# Tuning an antibody Fv against a Eubacteriales N-acetyltransferase

The target was an N-acetyltransferase from Eubacteriales, possibly a single domain of the protein.

Target sequence: MIRKLNENEINRVMKIWKEATIKAHDFIPEKYWIENYSIVKEEYIPKSETYVYLEESDIKGFISVINGEYIGALFIDVSCQGKGIGRKLIDYVRNIYNKLSLSVYKDNENAVNFYKKIGFQVKCEKIDKQTHKFEYIMVDKIL

Starting Fv: VH: QVQLQQSDAELVKPGASVKISCKASGYTYIEDEFHWAKQKPEQGLEWIGYITPALDITKYNEKFKGKATLTADKSSSTAYMQLNSLTSEDSAVYFCKREDDDHWGQGTTLTVSS VL: DIQMTQSPASLSVSVGETVTITCRASENILKYLAWYQQKQGKSPQLLVYAASNLADGVPSRFSGSGSGTQYSLKINSLQSEDFGSYYCQHNFVHRYTFGGGTRLEIK

Backbone model:
């Protein structure tokens, strides 16, 4: 079941974010993500449209969309990864929004492969000069 | 290549306010951060803060809280900095930059004169 | 906040010499450090990002190095266009601190 995030559920979403982003980004120091925790919780999530995937009344993943056009976050509980939850969340927001784009670190090969498999295309790449890591900008234009 | 065009030099009286603009041309990302810095004549650079226009997220150097207010117009790719309650200590060149750019903007000279 | 102590504050050197500018952080900054060049009357320009990576178009006579709390910018075979001011900057998430700067002058 997928629905909008309730305000009282933000700590559960933040737990998923912290654990999943650190695991997915072992090429970036963990401190980078820990220092971003408060801004994600207090600014990023509240200013986004966030949808949660539930299983047995427990949140197992979420997706956040900014300005109806940009996927700012897609994270699955690390215990539940590989079960198609990410695709279900993407398909849900595809039915709401017309043009979706995202950024993904080039070295996050699993995420890059996931987005390619479900129809996103690399538009360009840029370097994040703070982390010294390349990112792909991907677009989902062909729906 | 993205270019940043800042507004023209300002001459203002103490106690006034001023609003400096910084317009980006070329491609911009939804998560771009526009940073501002201050440089007094013959002195070093001092970071003021940044804004993320798409999210309306601002962060300030504590020294500049209450002095500077950062805003943006996402549709025109323009960042703004308002400086309030101006004194002679605010006379400086003010630069803007997107986080991943190689160049700061050309700078905007502010002169606060009694 | 993190303090960035840059040295020397000024340096008089001749064309062709090798120069090293240092920047010390008050805590480990994990290579989150940039170097900027600022010529008289101009805006700053990025030289080095993430401690050791040259920005596009920067001559190979420039190099950045360091880790932990100690970082350096080296200029080999100084050219006349290299005179000006140099700044390190710690840039991590929402914390941005410039060093005090180094003025590089013709001897």
């Amino acid at each position: 079941m997928i629905r909008k995030l309730n305000e009282n559920e933000i700590n559960r979403v933040m737990k998923i974010w912290k654990e999943a982003t650190i695991k997915a980004h072992d090429f970036i120091p963990e401190k980078y993500w820990i220092e971003n925790y408060s801004i994600v919780k207090e600014e990023y999530i509240p200013k986004s449209e966030t949808y949660v995937y539930l299983e047995e009344s427990d949140i197992k993943g979420f997706i956040s969309v900014i300005n109806g056009e940009y996927i700012g976050a897609l994270f699955i509980d690390v215990s539940c990864q590989g079960k198609g939850i990410g695709r279900k969340l993407i398909d849900y927001v595809r039915n709401i929004y017309n043009k979706l784009s995202l950024s993904v670190y080039k070295d996050n090969e699993n995420a890059v492969n996931f987005y390619k498999k479900i129809g996103f295309q690399v538009k360009c790449e840029k370097i994040d000069k703070q982390t010294h890591k390349f990112e792909y900008i991907m677009v989902d234009k062909i729906l | 290549q993205v270019q940043l065009q800042q507004s023209d030099a300002e001459l203002v009286k103490p106690g006034a306010s001023v609003k400096i603009s910084c317009k980006a041309s070329g491609y911009t990302y939804i998560e771009d951060e526009f940073h501002w810095a201050k440089q007094k004549p013959e002195q070093g650079l001092e970071w003021i803060g940044y804004i993320t226009p798409a999210l309306d997220i601002t962060k300030y150097n504590e020294k500049f809280k209450g002095k500077a207010t950062l805003t943006a117009d996402k549709s025109s790719s323009t960042a703004y900095m308002q400086l309030n309650s101006l004194t002679s200590e605010d006379s400086a060149v003010y630069f803007c930059k997107r986080e991943d750019d190689d160049h700061w903007g050309q700078g905007t000279t502010l002169t606060v004169s009694s | 906040d993190i303090q960035m102590t840059q040295s020397p504050a000024s340096l008089s050197v001749s064309v062709g010499e090798t120069v090293t500018i240092t920047c010390r952080a008050s805590e480990n900054i994990l290579k989150y450090l940039a170097w900027y060049q600022q010529k008289q009357g101009k805006s700053p320009q990025l030289l080095v990002y993430a401690a050791s990576n040259l920005a596009d178009g920067v001559p190979s006579r420039f190099s950045g190095s360091g880790s932990g709390t100690q970082y350096s910018l080296k200029i080999n075979s100084l050219q006349s266009e290299d005179f000006g001011s140099y700044y390190c900057q710690h840039n991590f998430v929402h914390r941005y601190t410039f060093g005090g700067g180094t003025r590089l002058e013709i001897k």

The site spanned the target's helical surface from K31 to K47, a patch around I66 and Y70, and a strand-and-loop stretch from C124 to I137. Antibody residues are marked VH or VL and numbered sequentially along each chain. All structures here were modeled, so every binding effect is a prediction, not a measurement.

Each round modified the incumbent, the best design up to that point.

## Round 1: VH Y29N

With VH Y29N, the incumbent remained the better predicted binder. The CDR-H1 tyrosine had packed against target K126 and I137, whereas asparagine only grazed Y70 and K126. A small polar side chain probably could not cover that greasy surface. Hydrogen bonds from VH D100 and VL N53 also disappeared.

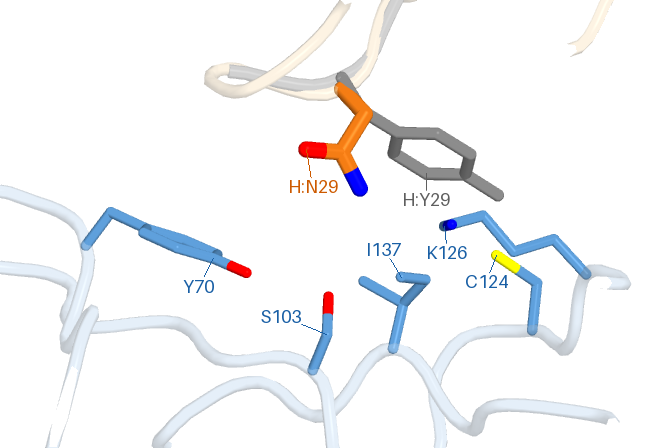
VH Y29N near target Y70, K126 and I137, with the old side chain gray, the new one orange and target residues blue. In every panel, a dashed line is a polar contact in that particular model; a bond that most other predictions lack is treated as absent in the text.

## Round 2: VH E99Q

Once VH E99Q was in place, the target was predicted to be held more tightly, making this the new incumbent. Oddly, hydrogen bonds to target Q130 were lost from both this CDR-H3 position and VL Y96. In exchange, VL Y32 packed against target Y32, and VL H94 hydrogen-bonded to target N36. Neutralizing a carboxylate at the interface may have lowered the cost of shedding water.

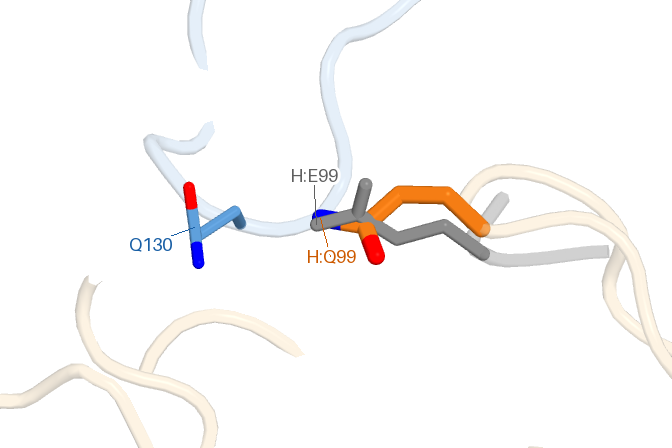
VH E99Q beside target Q130.

## Round 3: VL F92E

With VL F92E, predicted affinity fell. The CDR-L3 phenylalanine had rested on target K31 and E35. Glutamate formed a salt bridge with K31 but put its negative charge beside E35, while VL R95 ended up near the likewise positive K31. Those repulsions plausibly outweighed the new ion pair.

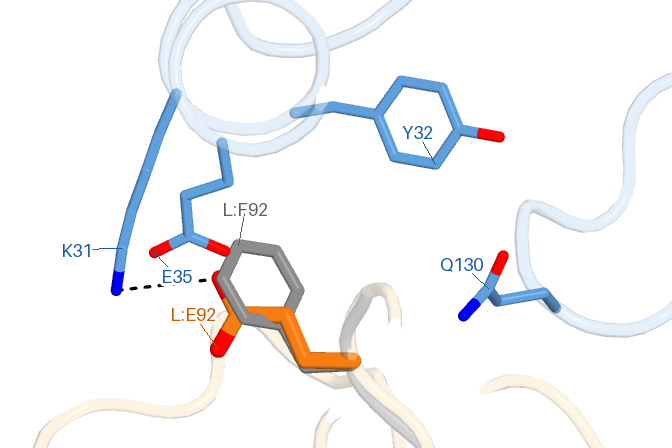
VL F92E with target K31, Y32 and E35.

## Round 4: VL Y32F

VL Y32F came out better than the incumbent in the prediction and replaced it. Both rings packed against target Y32, Q130 and T131 from CDR-L1, so the contacts did not explain the gain. Perhaps the hydroxyl had been partly buried without a good partner.

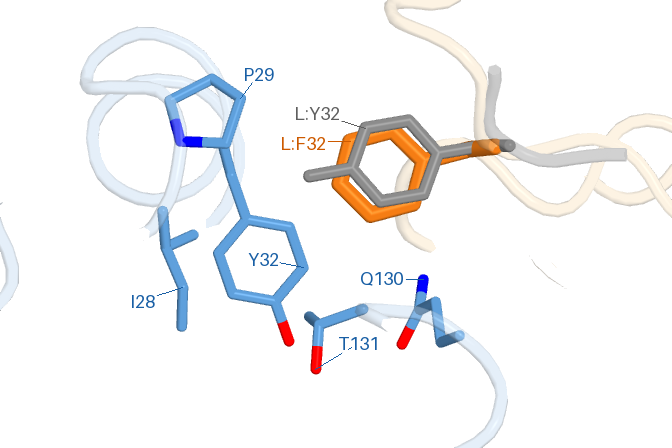
VL Y32F among target P29, Y32, Q130 and T131.

## Round 5: VL F92M

VL F92M left predicted binding roughly flat, and the incumbent stayed. Methionine gave up the ring's packing on target K31 and E35, only brushing K31 and Q130, while the VH D100 backbone gained a hydrogen bond to target K129. The ring therefore looked dispensable, suggesting that charge had been the trouble in round 3.

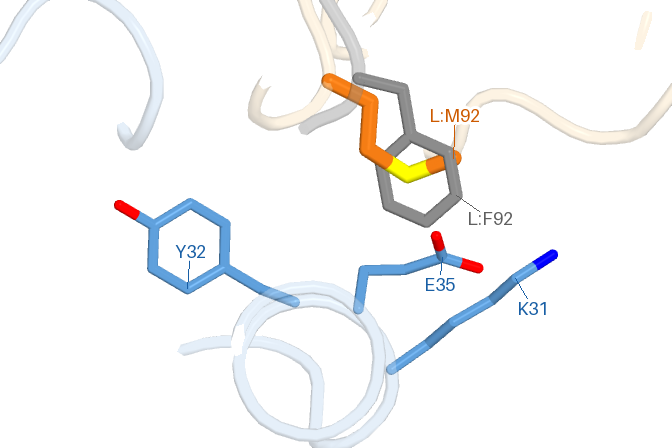
VL F92M near target K31, Y32 and E35.

## Round 6: VH L55A

With VH L55A, the design likely ranked below the incumbent. Leucine in CDR-H2 had nestled against target Y44, K47 and I66; alanine hardly reached the last two. VH I30 and I57 also lost packing, and gains elsewhere did not compensate. This largely hydrophobic patch seemed to need more than a methyl group.

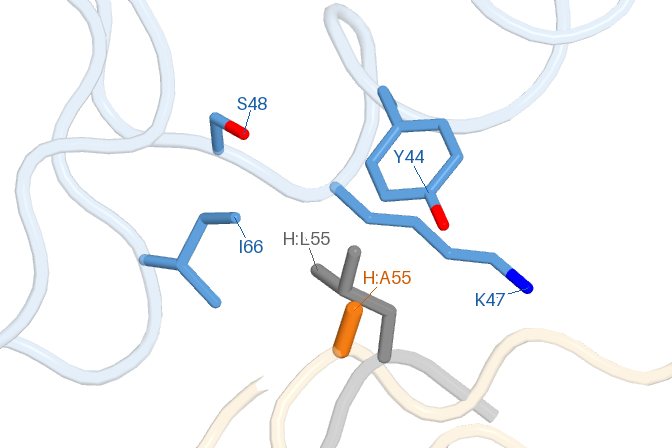
VH L55A with target Y44, K47 and I66.

## Round 7: VL N91D + V93L + Y96W

Given VL N91D + V93L + Y96W, the incumbent was by far the better predicted binder. In CDR-L3, position 91 lost its backbone hydrogen bond to target Q130. Leucine 93 gained one but left target Y32, and tryptophan 96 found no stable contact. VH K59 and VL H94 both came off target I39. The loop may have been reseated, though no single substitution could be blamed.

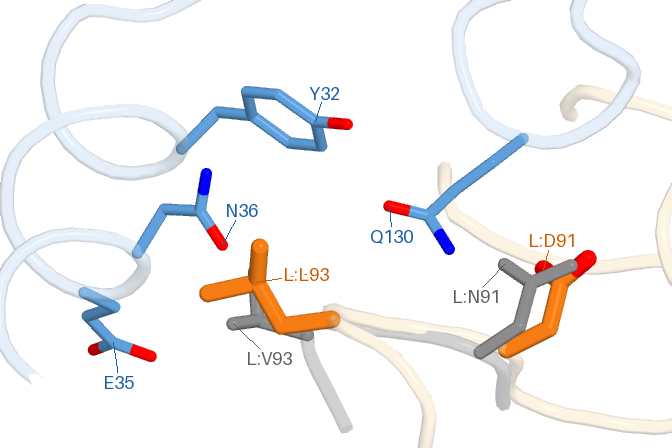
VL V93L and N91D near target Y32, E35, N36 and Q130.

## Round 8: VL N53Y + N91D + Y96W

With VL N53Y + N91D + Y96W adopted, the modeled grip on the target weakened. Tyrosine 53 in CDR-L2 kept asparagine's hydrogen bond and packing with target H132, and aspartate 91 kept the backbone bond to Q130. Tryptophan again sat idle, while VH packing on target I39, K47 and N67 thinned. Two losses cast suspicion on the shared N91D + Y96W pair without isolating either member.

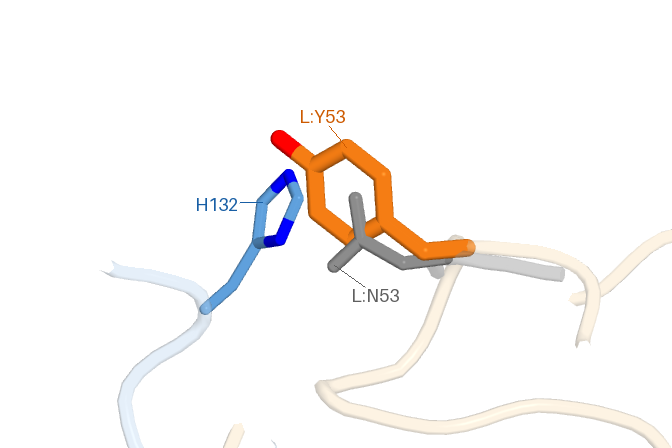
VL N53Y beside target H132.

## Round 9: VH Y29L + VH I57V + VL L30R

With VH Y29L + VH I57V + VL L30R, predicted affinity dropped sharply, and the model could not place the Fv reliably. Previously, VH Y29 had covered target K126 and I137, VH I57 had covered I39, E43 and Y44, and VL L30 had leaned on K31. Shrinking two packing residues and putting arginine beside a lysine could each have hurt, but that remained speculation.

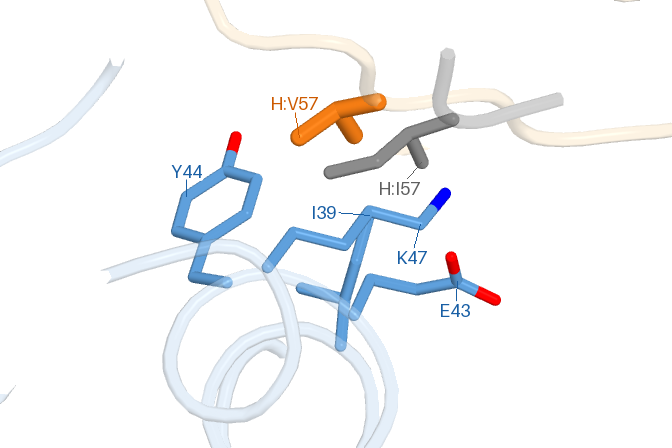
VH I57V with target I39, E43 and Y44.

## Round 10: VH D100T

Against the incumbent, VH D100T was computed to bind worse. The CDR-H3 aspartate had formed a salt bridge with target K126 and a hydrogen bond to the K129 backbone, despite lying near the acidic D128. Threonine made no lasting contact, and the salt bridge from VH D102 to target K129 vanished too.

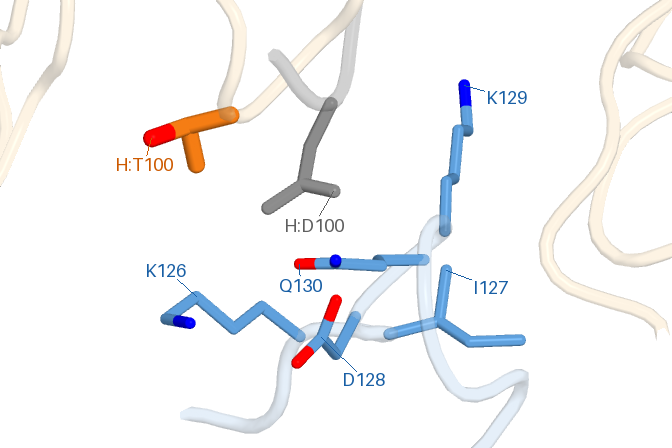
VH D100T near target K126, D128 and K129.

## Round 11: VH D100H

VH D100H kept predicted binding about level, so the incumbent remained. Histidine only skimmed target K129, losing both the K126 salt bridge and the repulsion from D128, which may have roughly cancelled. Unlike threonine, it preserved the VH D102 bridge to K129, hinting that this neighboring pair mattered more.

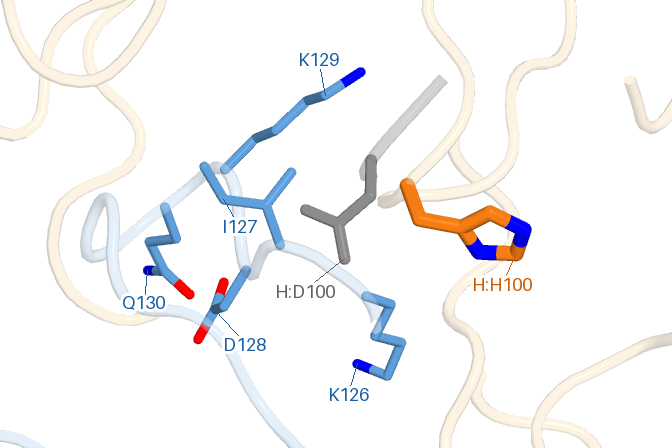
VH D100H near target K126, D128 and K129.

## Round 12: VH I30V + T52I + D56G

With VH I30V + T52I + D56G, the design likely ranked above the incumbent, and it took over. Valine 30 kept target I66 and Y70 but released N67 and E69. Isoleucine 52 just reached target Y44, where threonine had made no stable contact. Glycine 56 lost a backbone hydrogen bond to target K47, while VH D100 gained one to K129. A more flexible, less polar CDR-H2 may have settled better, but the credit belonged to the set.

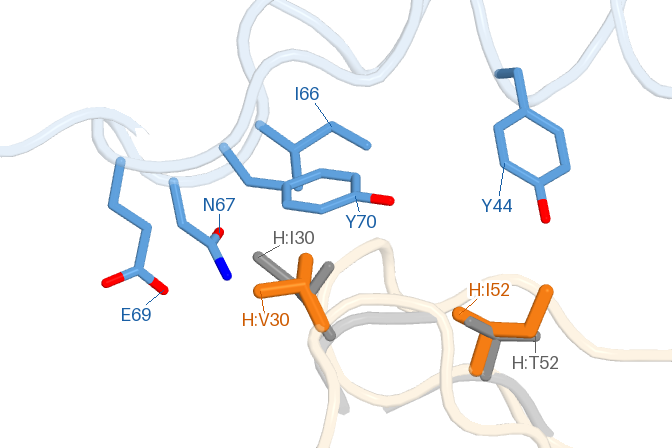
VH I30V and T52I with target Y44, I66 and Y70.

## Round 13: VH I57Y

When VH I57Y went in, the incumbent was predicted to bind far better than the variant. Tyrosine retained isoleucine's packing on target I39 and E43 but lost Y44. Other VH residues gained contacts, so the contacts alone hardly accounted for so large a drop. The long, flat ring possibly fitted poorly against this helix.

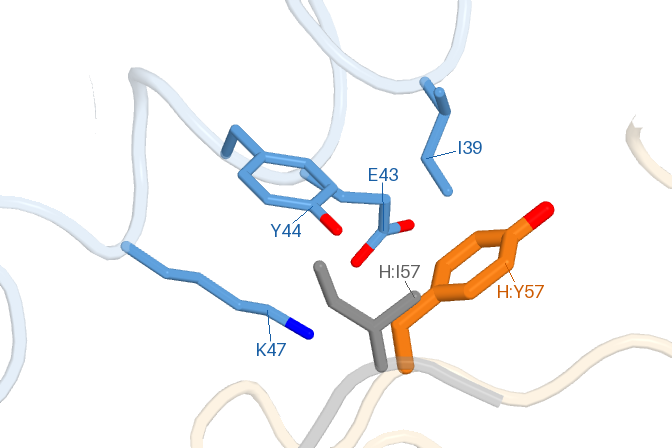
VH I57Y against target I39, E43 and Y44.

## Round 14: VH Y29F + D100L + D101I

With VH Y29F + D100L + D101I introduced, the target was expected to be held much more weakly. Phenylalanine 29 preserved the packing on target K126 and I137. Leucine 100 lost aspartate's salt bridge and hydrogen bonds, and isoleucine 101 merely grazed target K129. The VH D102 bridge to K129 broke, as did the VH E31 hydrogen bond to target Y70. An oily CDR-H3 facing charged residues was the likeliest cause, though it was not tested alone.

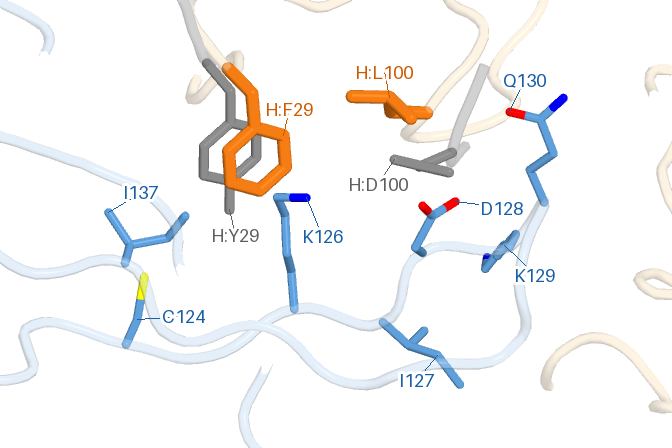
VH D100L and Y29F near target K126, D128, K129 and I137.

## Round 15: VH L55F + VL Y49F + VL Y96K

With VH L55F + VL Y49F + VL Y96K, modeled affinity declined. VH F55 stayed on target Y44 and I66 but traded K47 for Y70. Framework VL F49 kept tyrosine's contacts with target I127, K129 and H132, and VL K96 remained marginal at Q130. VH E31 gained a hydrogen bond to target S103 but approached the acidic E135. The bulkier ring at VH 55 may have shifted the fit, although the three effects could not be separated.

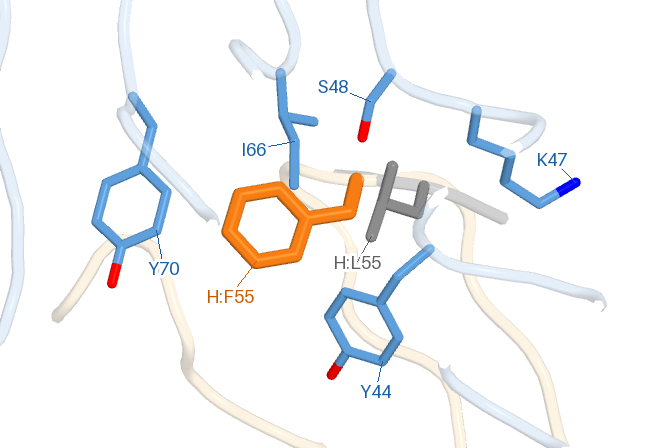
VH L55F among target Y44, K47, I66 and Y70.

## What this target wants

The overall best was the round 12 design, carrying VH I30V + T52I + D56G + E99Q and VL Y32F. It was predicted to bind far better than the start, with a confidently modeled interface.

Final Fv: VH: QVQLQQSDAELVKPGASVKISCKASGYTYVEDEFHWAKQKPEQGLEWIGYIIPALGITKYNEKFKGKATLTADKSSSTAYMQLNSLTSEDSAVYFCKRQDDDHWGQGTTLTVSS VL: DIQMTQSPASLSVSVGETVTITCRASENILKFLAWYQQKQGKSPQLLVYAASNLADGVPSRFSGSGSGTQYSLKINSLQSEDFGSYYCQHNFVHRYTFGGGTRLEIK

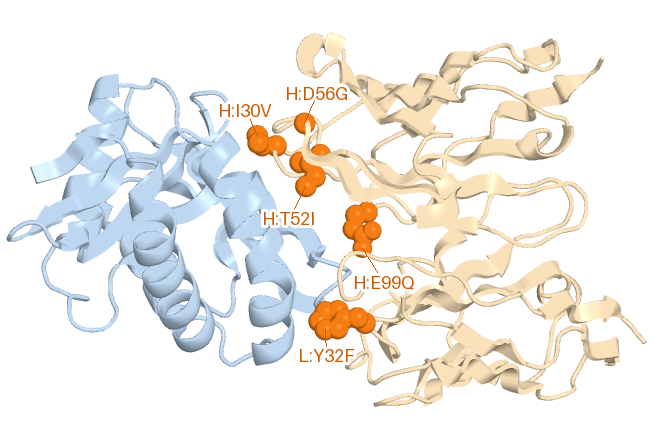
The final complex, with the target pale blue, the Fv pale orange and the substituted side chains as orange spheres.

The predictions favored medium aliphatic side chains at VH 55 and 57, covering target I39, Y44 and I66. They also favored a ring at VH 29 against target K126 and I137, phenylalanine at VL 32 against target Y32 and Q130, and neutral glutamine at VH 99. VL 92 accepted phenylalanine or methionine.

Around target K129, they favored a polar CDR-H3, with aspartate or histidine at VH 100 and the VH D102 salt bridge intact. The best model also kept hydrogen bonds from VH E31, VL N53, VL N91 and VL H94 to target Y70, H132, Q130 and N36, respectively.

The models argued against asparagine at VH 29, alanine at VH 55, tyrosine at VH 57, threonine at VH 100 and glutamate at VL 92. Combinations that made CDR-H3 hydrophobic or included VL N91D + Y96W also fared poorly. Where the target mixed positive and negative charges, a salt bridge by itself was no guarantee of better predicted binding.